Researcher: How does an antibody grip a site where acidic and basic side chains sit among aromatic rings, beside a loop rich in proline and glycine? The target is an mRNA interferase from Actinomycetota, and the binder is an antibody Fv.

Target: MTEASQGEVWFCELEPTRGREQAGRRPVAVISVDQLGTGPSGLAIVVPLTTKPQDNPIRPRIDPPEGGLRERSWGLPDMVRSVDRSRLVERWGKLRPGTVEQLSARVRLLIRT

Starting design: VH: QVQLQQSRAELARPGASVKMSCKASGYTFTSYAIQWVKQRPGQALEWIGYIRLYSGSTKNNQKFKDKATLTADKSSSTAYMQLSSLTSDDSAVYYCARTTPEESYWGQGTTLTVSS VL: DIVLTQSPAILSVTPGDSVSLSCRASQSVESRLHWYQQRSHESPRLLITYTSFRLSGIPSRFSGNGSGTDFTLNINSVETEDFGMYFCQQDLNSPITFGGGTKLEIK

Predicted structure:
């Protein structure tokens, strides 16, 4: 079973999806703690990445070579999801801890009580 | 520990084919692409191509399109490169490699000698 | 194909010297320029990716800079273990290409 460590960037199969959800194969950043991504659940919590320019301040920019990205990208914290780790098909690299914190902090802003 | 172990040196005749191997250990084989590189003595490195192990898809340098065929066996965690229609220009050391921006792992190389 | 031209071909130095190795691309490779070291009879070793990002375990005396078509690998205070060949490599365009190399040798 694939293991997914925090900060890793994986090429990921996101289909099937519905509506405005991010679809297709694209890179994702693993933001879950290692205990989840290496544990028995078979899951990881991920933030999809896009090369489509974003002017939304909740969506941080991430530049190559970080994460093994080939192009300037943006994280989509508002599309955070749990995925079965079998959806993670190829590991591209790893984000810096500060970048992981930015993504996680943006997710926390969206779900705070 | 990540390791790429390449097959032994090969001696071949012109016109023959050889198939060399690159056995991966210490990681999930399908999670990384494997690249192949040629180096003739005293010359620069030449990129041959790569194989994406999750899909089996390949991308080759056009120079090697009819020369090198890249394959893999997921069950043995082994990548292969077959060289066909050998000539003396094919005499070189061949490397397999797994590279990301934060990590680079290379096999020890397989030496091919093509002689009459 | 993008041609990478390295200069000088041979660089003779004394341990402790600081040196710069040049790599020039025939067209822009943006920041996608990487540096390898190859000691005699060894596999290549990746030192620096994307112009300036040093891999884990690479000593801080190695640094890279440049952009577009002109790139430099710097070695501050060369140590005896640094002698060998150095290659630049681009991966912006297929095929991936390497420079012809600079041999760093003891004076």
């Amino acid at each position: 079973m694939t293991e997914a460590s925090q900060g890793e960037v994986w090429f990921c199969e996101l289909e099937p999806t519905r509506g405005r959800e991010q679809a297709g194969r694209r890179p994702v950043a693993v933001i879950s703690v290692d205990q989840l991504g290496t544990g028995p659940s078979g899951l990881a919590i991920v933030v999809p990445l896009t090369t489509k320019p974003q002017d939304n301040p909740i969506r941080p920019r991430i530049d190559p070579p970080e994460g093994g990205l080939r192009e300037r990208s943006w994280g989509l914290p508002d599309m955070v999801r749990s995925v079965d780790r079998s959806r993670l098909v190829e590991r591209w690299g790893k984000l810096r801890p500060g970048t992981v914190e930015q993504l996680s902090a943006r997710v926390r802003l969206l779900i705070r009580t | 520990q990540v390791q790429l172990q390449q097959s032994r040196a090969e001696l071949a005749r012109p016109g023959a084919s050889v198939k060399m191997s690159c056995k991966a250990s210490g990681y999930t084989f399908t999670s990384y692409a494997i690249q192949w590189v040629k180096q003739r003595p005293g010359q620069a490195l030449e990129w041959i191509g790569y194989i994406r192990l999750y899909s089996g898809s390949t991308k080759n340098n056009q120079k090697f399109k009819d020369k090198a065929t890249l394959t893999a066996d997921k069950s043995s965690s082994t990548a292969y490169m077959q060289l066909s229609s050998l000539t003396s220009d094919d005499s070189a050391v061949y490397y397999c490699a797994r590279t990301t921006p934060e990590e680079s792992y290379w096999g020890q190389g397989t030496t091919l000698t093509v002689s009459s | 194909d993008i041609v990478l031209t390295q200069s000088p071909a041979i660089l003779s130095v004394t341990p402790g010297d600081s040196v710069s190795l040049s790599c020039r691309a025939s067209q822009s490779v943006e920041s996608r320029l990487h540096w390898y070291q190859q000691r005699s009879h060894e596999s290549p070793r990746l030192l620096i990716t994307y112009t300036s990002f040093r891999l884990s375990g690479i000593p801080s005396r190695f640094s890279g800079n440049g952009s577009g078509t002109d790139f430099t690998l710097n070695i501050n205070s060369v140590e005896t273990e640094d002698f060998g060949m150095y290659f630049c490599q681009q991966d912006l365009n297929s095929p991936i290409t390497f420079g012809g190399g600079t041999k760093l040798e003891i004076k």

Modeller: It has to reconcile charge pairing, packing and backbone hydrogen bonding. All structures and binding outcomes here are predictions, and experiments could disagree. Numbering runs sequentially along each chain, without an antibody scheme.

Researcher: Heavy-chain E102 forms a salt bridge with target R91 and touches G93, while light-chain F53 rests on target P65. What does E to K at heavy-chain position 102, with F to Y at light-chain position 53, do to the complex?

Modeller: It weakens predicted binding greatly, leaving no reliable placement for the antibody. A positive charge near target R91 may be unfavorable, but the two substitutions cannot be judged separately.

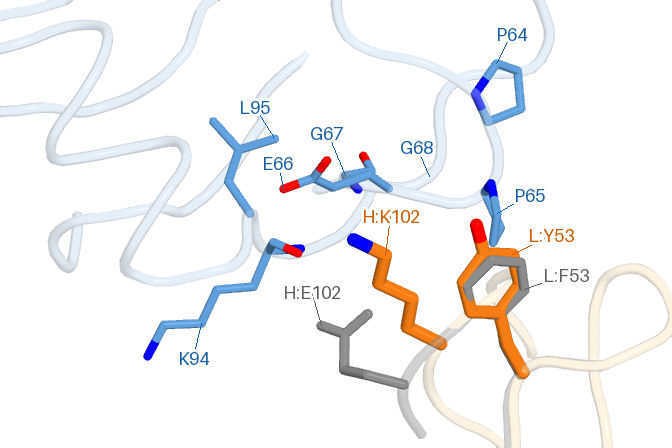
Heavy-chain E to K at 102 and light-chain F to Y at 53 are overlaid on the earlier pose, with old side chains gray, new ones orange and target residues, including P65 and K94, blue. Throughout, dashed lines are the polar contacts of just the one model drawn; the discussion ignores those that don't recur across predictions.

Researcher: Heavy-chain R52 pairs with target E90, and light-chain Y50 lies against target P64 and P65. Does R to K at heavy-chain position 52, with Y to P at light-chain position 50, enhance affinity?

Modeller: No, predicted affinity is much diminished, and no dependable arrangement emerges. Proline removes an aromatic surface and may distort the loop, though either substitution could be responsible.

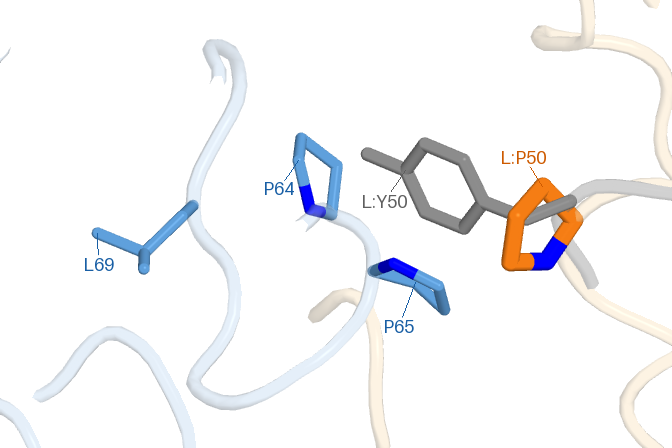
Light-chain Y to P at 50 is overlaid on the earlier pose beside target P64, P65 and L69.

Researcher: Light-chain R32 touches target R70 and hydrogen bonds to its backbone, despite their like charges. Where does R to L at light-chain position 32 stand, combined with Y to L at light-chain position 50, over the target prolines?

Modeller: Far behind the starting design in predicted binding, with its placement uncertain. Losing both a hydrogen bond and an aromatic ring may loosen the hold on this target loop.

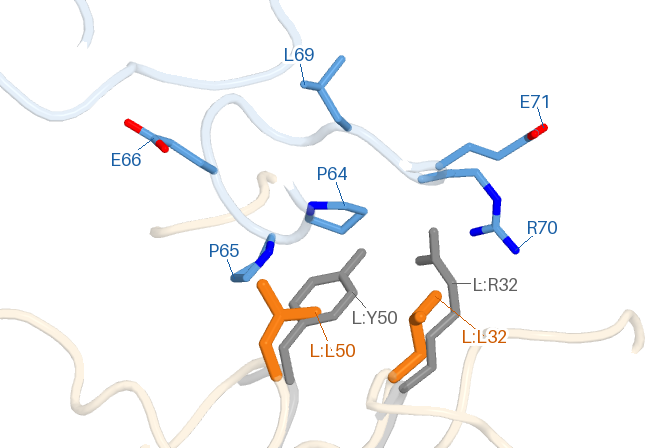
Light-chain R to L at 32 and Y to L at 50 are overlaid on the earlier pose near target P64, P65 and R70.

Researcher: Does R to K at heavy-chain position 52 alone, changing the partner of target E90, hurt binding?

Modeller: Yes, predicted binding suffers badly, and no clear pose remains. Lysine keeps the positive charge, so charge alone does not explain the loss in this background.

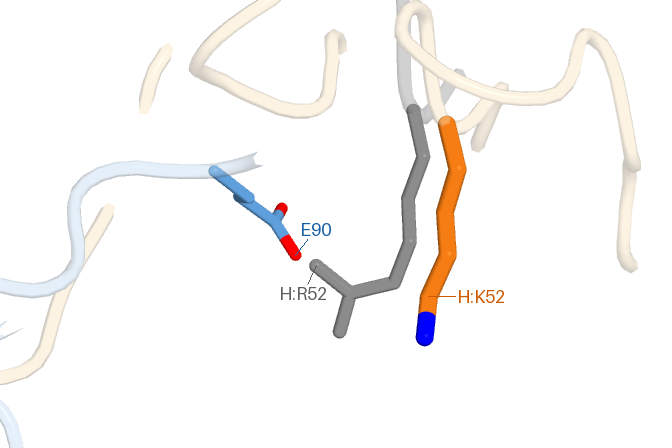
Heavy-chain R to K at 52 appears with target E90.

Researcher: Does F to L at light-chain position 53, replacing the ring on target P65, make the antibody stick better?

Modeller: No, predicted binding stays roughly where it is. Leucine only grazes P65, suggesting that this contact contributes little. The starting design remains the best design so far.

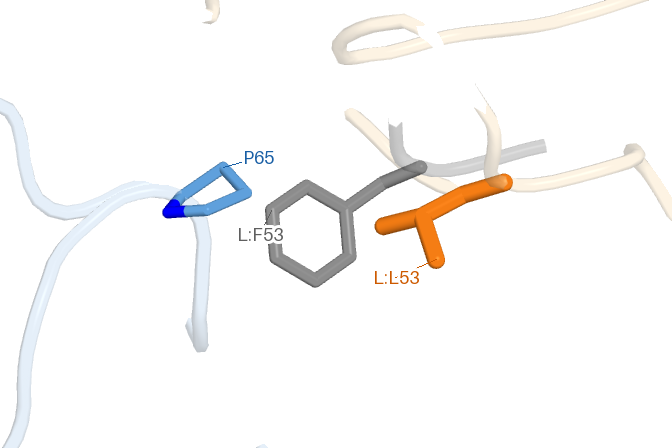
Light-chain F to L at 53 appears with target P65.

Researcher: Heavy-chain Y32 leans on target R91, and heavy-chain A33 just brushes target E90. What do Y to T at position 32 and A to N at position 33 do to the complex?

Modeller: They weaken it sharply in the prediction, with no trustworthy pose. Threonine may cover R91 poorly, or asparagine may crowd its surroundings.

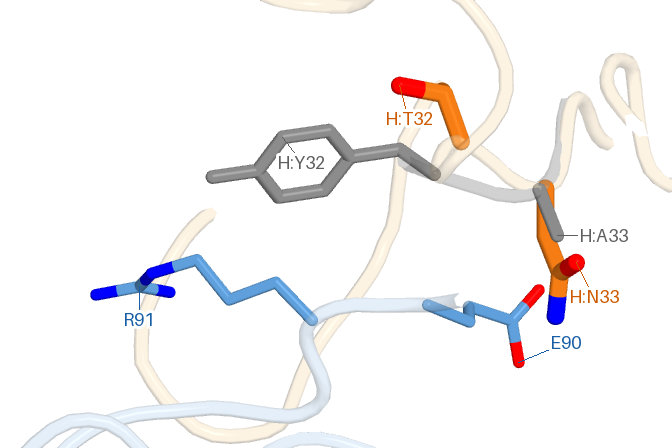
Heavy-chain Y to T at 32 and A to N at 33 are overlaid on the earlier pose beside target E90 and R91.

Researcher: Heavy-chain P101 contacts target P65 and G68, while light-chain Y50 covers target P64 and P65. Does P to F at heavy-chain position 101, with Y to W at light-chain position 50, enhance affinity?

Modeller: No, computed affinity is diminished, and the antibody sits differently. Heavy-chain F101 meets target R26, P27, T50, T51 and W92. Light-chain W50 touches target F11 and W92 and hydrogen bonds to E90. The larger rings may not fit the original arrangement together.

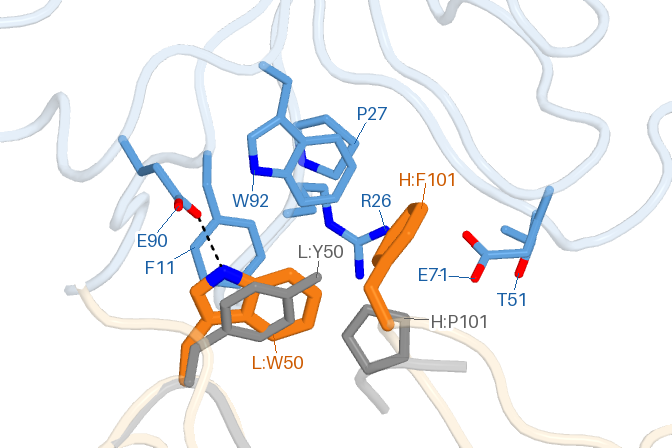
Heavy-chain P to F at 101 and light-chain Y to W at 50 appear near target F11, R26 and W92, with the old binder overlaid on the new pose.

Researcher: Heavy-chain Y54 covers target F11, V89 and E90, and heavy-chain Y32 meets target R91. Where does a design with Y to D at position 32 and Y to K at position 54 stand?

Modeller: Far behind the starting design in predicted binding, without a settled pose. Trading two broad rings for charged side chains probably sacrifices packing against the target strands.

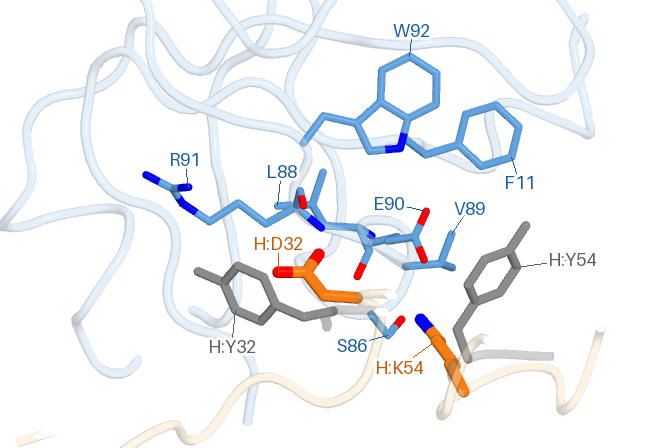
Heavy-chain Y to D at 32 and Y to K at 54 are overlaid on the earlier pose near target F11, V89 and R91.

Researcher: Heavy-chain S31 touches target W10 and shares a backbone-to-backbone hydrogen bond with target R91. Does S to H at position 31 hurt binding?

Modeller: No, it helps predicted binding, giving the best design so far. Histidine keeps both contacts and also reaches target T2, which may explain the gain. Elsewhere, heavy-chain P101 picks up target R70, while heavy-chain E102 loses its salt bridge to target R91 but touches G67 and hydrogen bonds to its backbone.

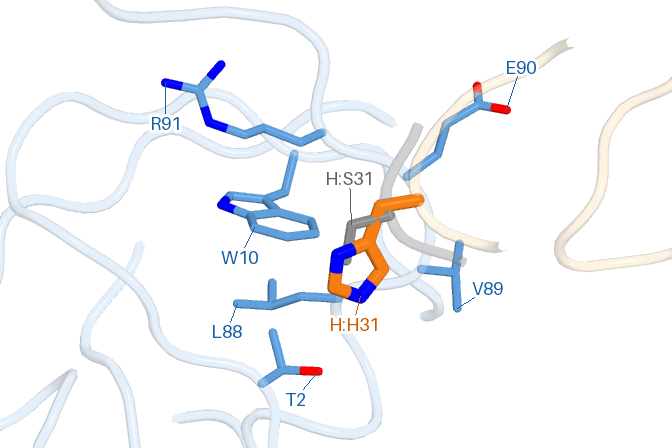
Heavy-chain S to H at 31 appears with target T2, W10 and R91.

Researcher: Heavy-chain E102 now hydrogen bonds to the target backbone at G67, G68 and K94, and heavy-chain R52 still pairs with target E90. Do R to K at position 52 and E to Q at position 102 make this design stick better?

Modeller: Yes, predicted binding improves, and both carry forward. Heavy-chain K52 keeps the salt bridge. Heavy-chain Q102 bonds to the target backbone at P65, G68 and K94 and lies against G67 and G68. Its neutral amide can donate hydrogen bonds, which may suit backbone carbonyls. Since the same lysine is harmful alone in the starting design, its effect apparently depends on the accompanying substitutions.

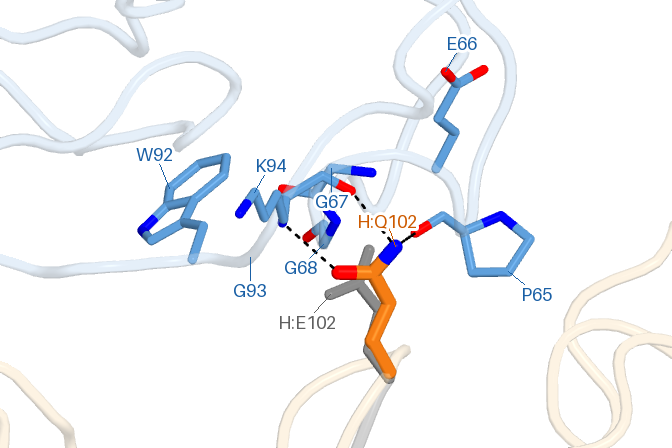
Heavy-chain E to Q at 102 appears with target P65, G67, G68 and K94.

Researcher: Heavy-chain A33 scarcely reaches target E90, and light-chain F53 rests on target P65. What do A to P at heavy-chain position 33 and F to H at light-chain position 53 do to the complex?

Modeller: Nothing notable to its predicted strength, so neither is kept. Proline presses against E90, histidine retains P65, and heavy-chain Y32 gains a hydrogen bond to target R91. The added contacts bring no evident benefit.

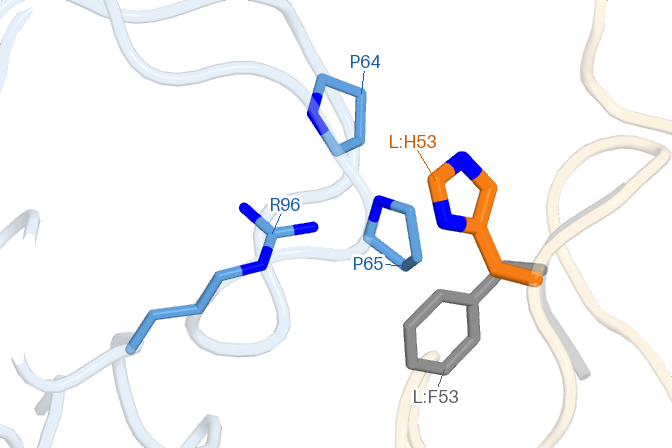
Light-chain F to H at 53 appears with target P64, P65 and R96.

Researcher: Light-chain R32 still bonds to the backbone of target R70, close to its positive charge, and light-chain L92 has no lasting target contact. Do R to K at position 32 and L to K at position 92 enhance affinity?

Modeller: Yes, predicted affinity is enhanced, making this the best design so far. Light-chain K32 forms a salt bridge with target E71, while light-chain K92 finds no consistent partner. Exchanging repulsion for attraction is a plausible reason, although neither substitution is tested alone.

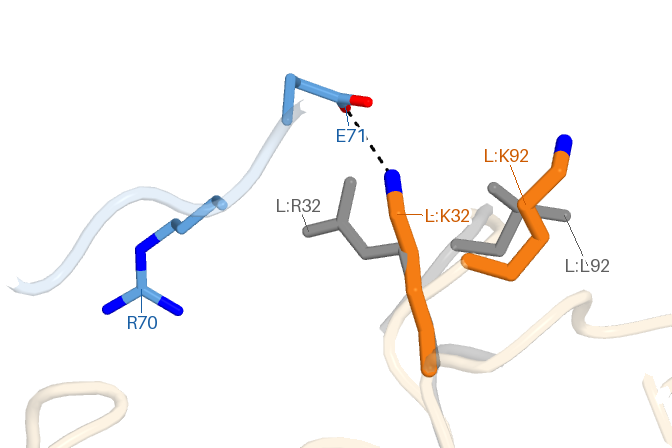
Light-chain R to K at 32 and L to K at 92 appear with target R70 and E71.

Researcher: Take A to S at heavy-chain position 33, which skims target E90, and F to W at light-chain position 53, which lies on target P65. Where does that design stand?

Modeller: About level with the best design so far in predicted binding, and it is not kept. Serine hydrogen bonds to E90 and tryptophan covers P65. The new bond may merely replace one with water.

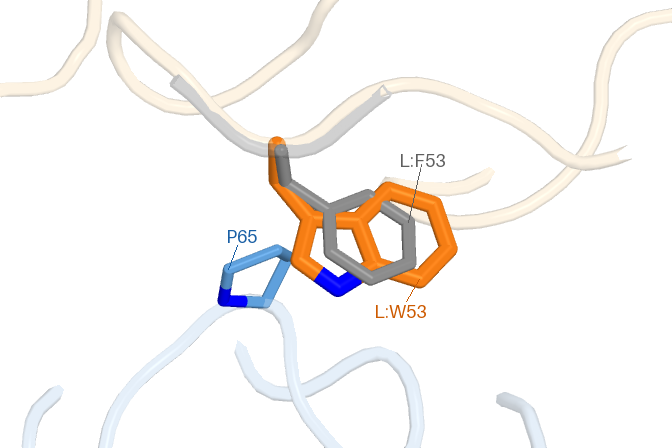
Light-chain F to W at 53 appears with target P65.

Researcher: Heavy-chain P101 nestles against target P65, G68 and R70. Heavy-chain Q102 touches target G67 and G68 and bonds to the backbone of P65 and K94. Do P to T at position 101 and Q to Y at position 102 hurt binding?

Modeller: Yes, predicted binding falls, so both are dropped. Threonine keeps the packing and bonds to the backbone of target P65. The new tyrosine touches target G68 and G93 and hydrogen bonds to R91, as heavy-chain Y32 now does. Losing proline's rigidity or glutamine's backbone bonds may outweigh those gains.

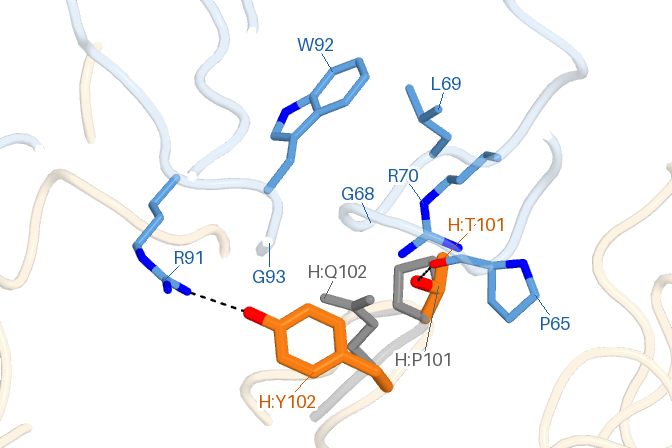
Heavy-chain P to T at 101 and Q to Y at 102 appear with target P65, G68, R91 and G93.

Researcher: Heavy-chain H31 touches target T2 and W10, hydrogen bonds to T2 and keeps the backbone bond with R91. Does H to I at position 31 make the antibody stick better?

Modeller: No, predicted binding becomes far worse. Isoleucine contacts target W10 and R91 and retains the backbone bond, and heavy-chain Y32 gains a hydrogen bond to R91. Contact with target T2 disappears, however, suggesting that histidine's polar ring matters more than bulk.

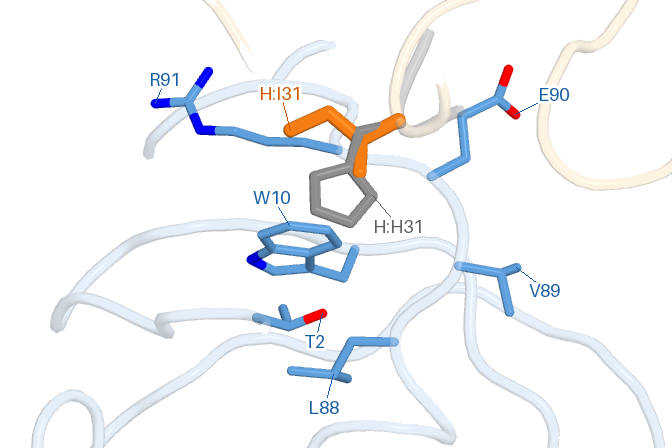
Heavy-chain H to I at 31 appears with target T2, W10 and R91.

Researcher: Which design is best overall?

Modeller: The one with heavy-chain S to H at position 31, R to K at position 52 and E to Q at position 102, plus light-chain R to K at position 32 and L to K at position 92. Its predicted binding is far better than the starting design's, and its interface is modelled with confidence.

Final design: VH: QVQLQQSRAELARPGASVKMSCKASGYTFTHYAIQWVKQRPGQALEWIGYIKLYSGSTKNNQKFKDKATLTADKSSSTAYMQLSSLTSDDSAVYYCARTTPQESYWGQGTTLTVSS VL: DIVLTQSPAILSVTPGDSVSLSCRASQSVESKLHWYQQRSHESPRLLITYTSFRLSGIPSRFSGNGSGTDFTLNINSVETEDFGMYFCQQDKNSPITFGGGTKLEIK

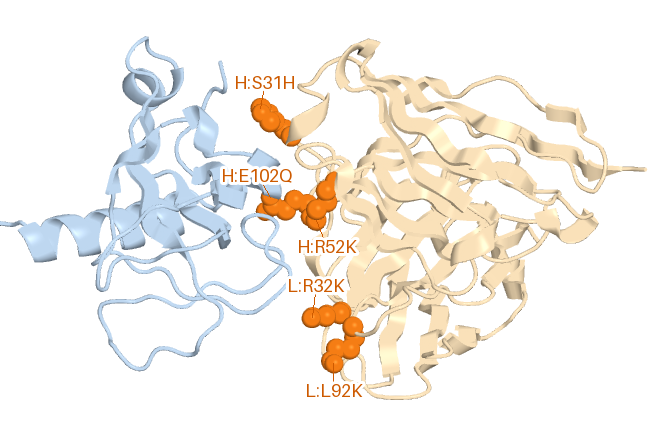
The whole final complex shows the target in pale blue, the binder in pale orange and the substituted side chains as orange spheres.

Researcher: What does this target want from a binder?

Modeller: Along the target strands, the predictions favor heavy-chain histidine at 31 against target T2 and W10, heavy-chain tyrosines at 32 and 54 over target R91 and F11, and a positive partner for target E90 at heavy-chain 52, where lysine depends on context.

At the target loop, they favor heavy-chain proline at 101, a neutral amide at heavy-chain 102 and light-chain tyrosine at 50, with light-chain K32 and D91 pairing with target E71 and R70. Light-chain 53 tolerates several side chains, and heavy-chain 33 accepts alanine, serine or proline.

They disfavor isoleucine at heavy-chain 31. On the less certain evidence of paired substitutions, they also disfavor replacing the interface tyrosines or heavy-chain P101, and placing lysine or tyrosine at heavy-chain 102.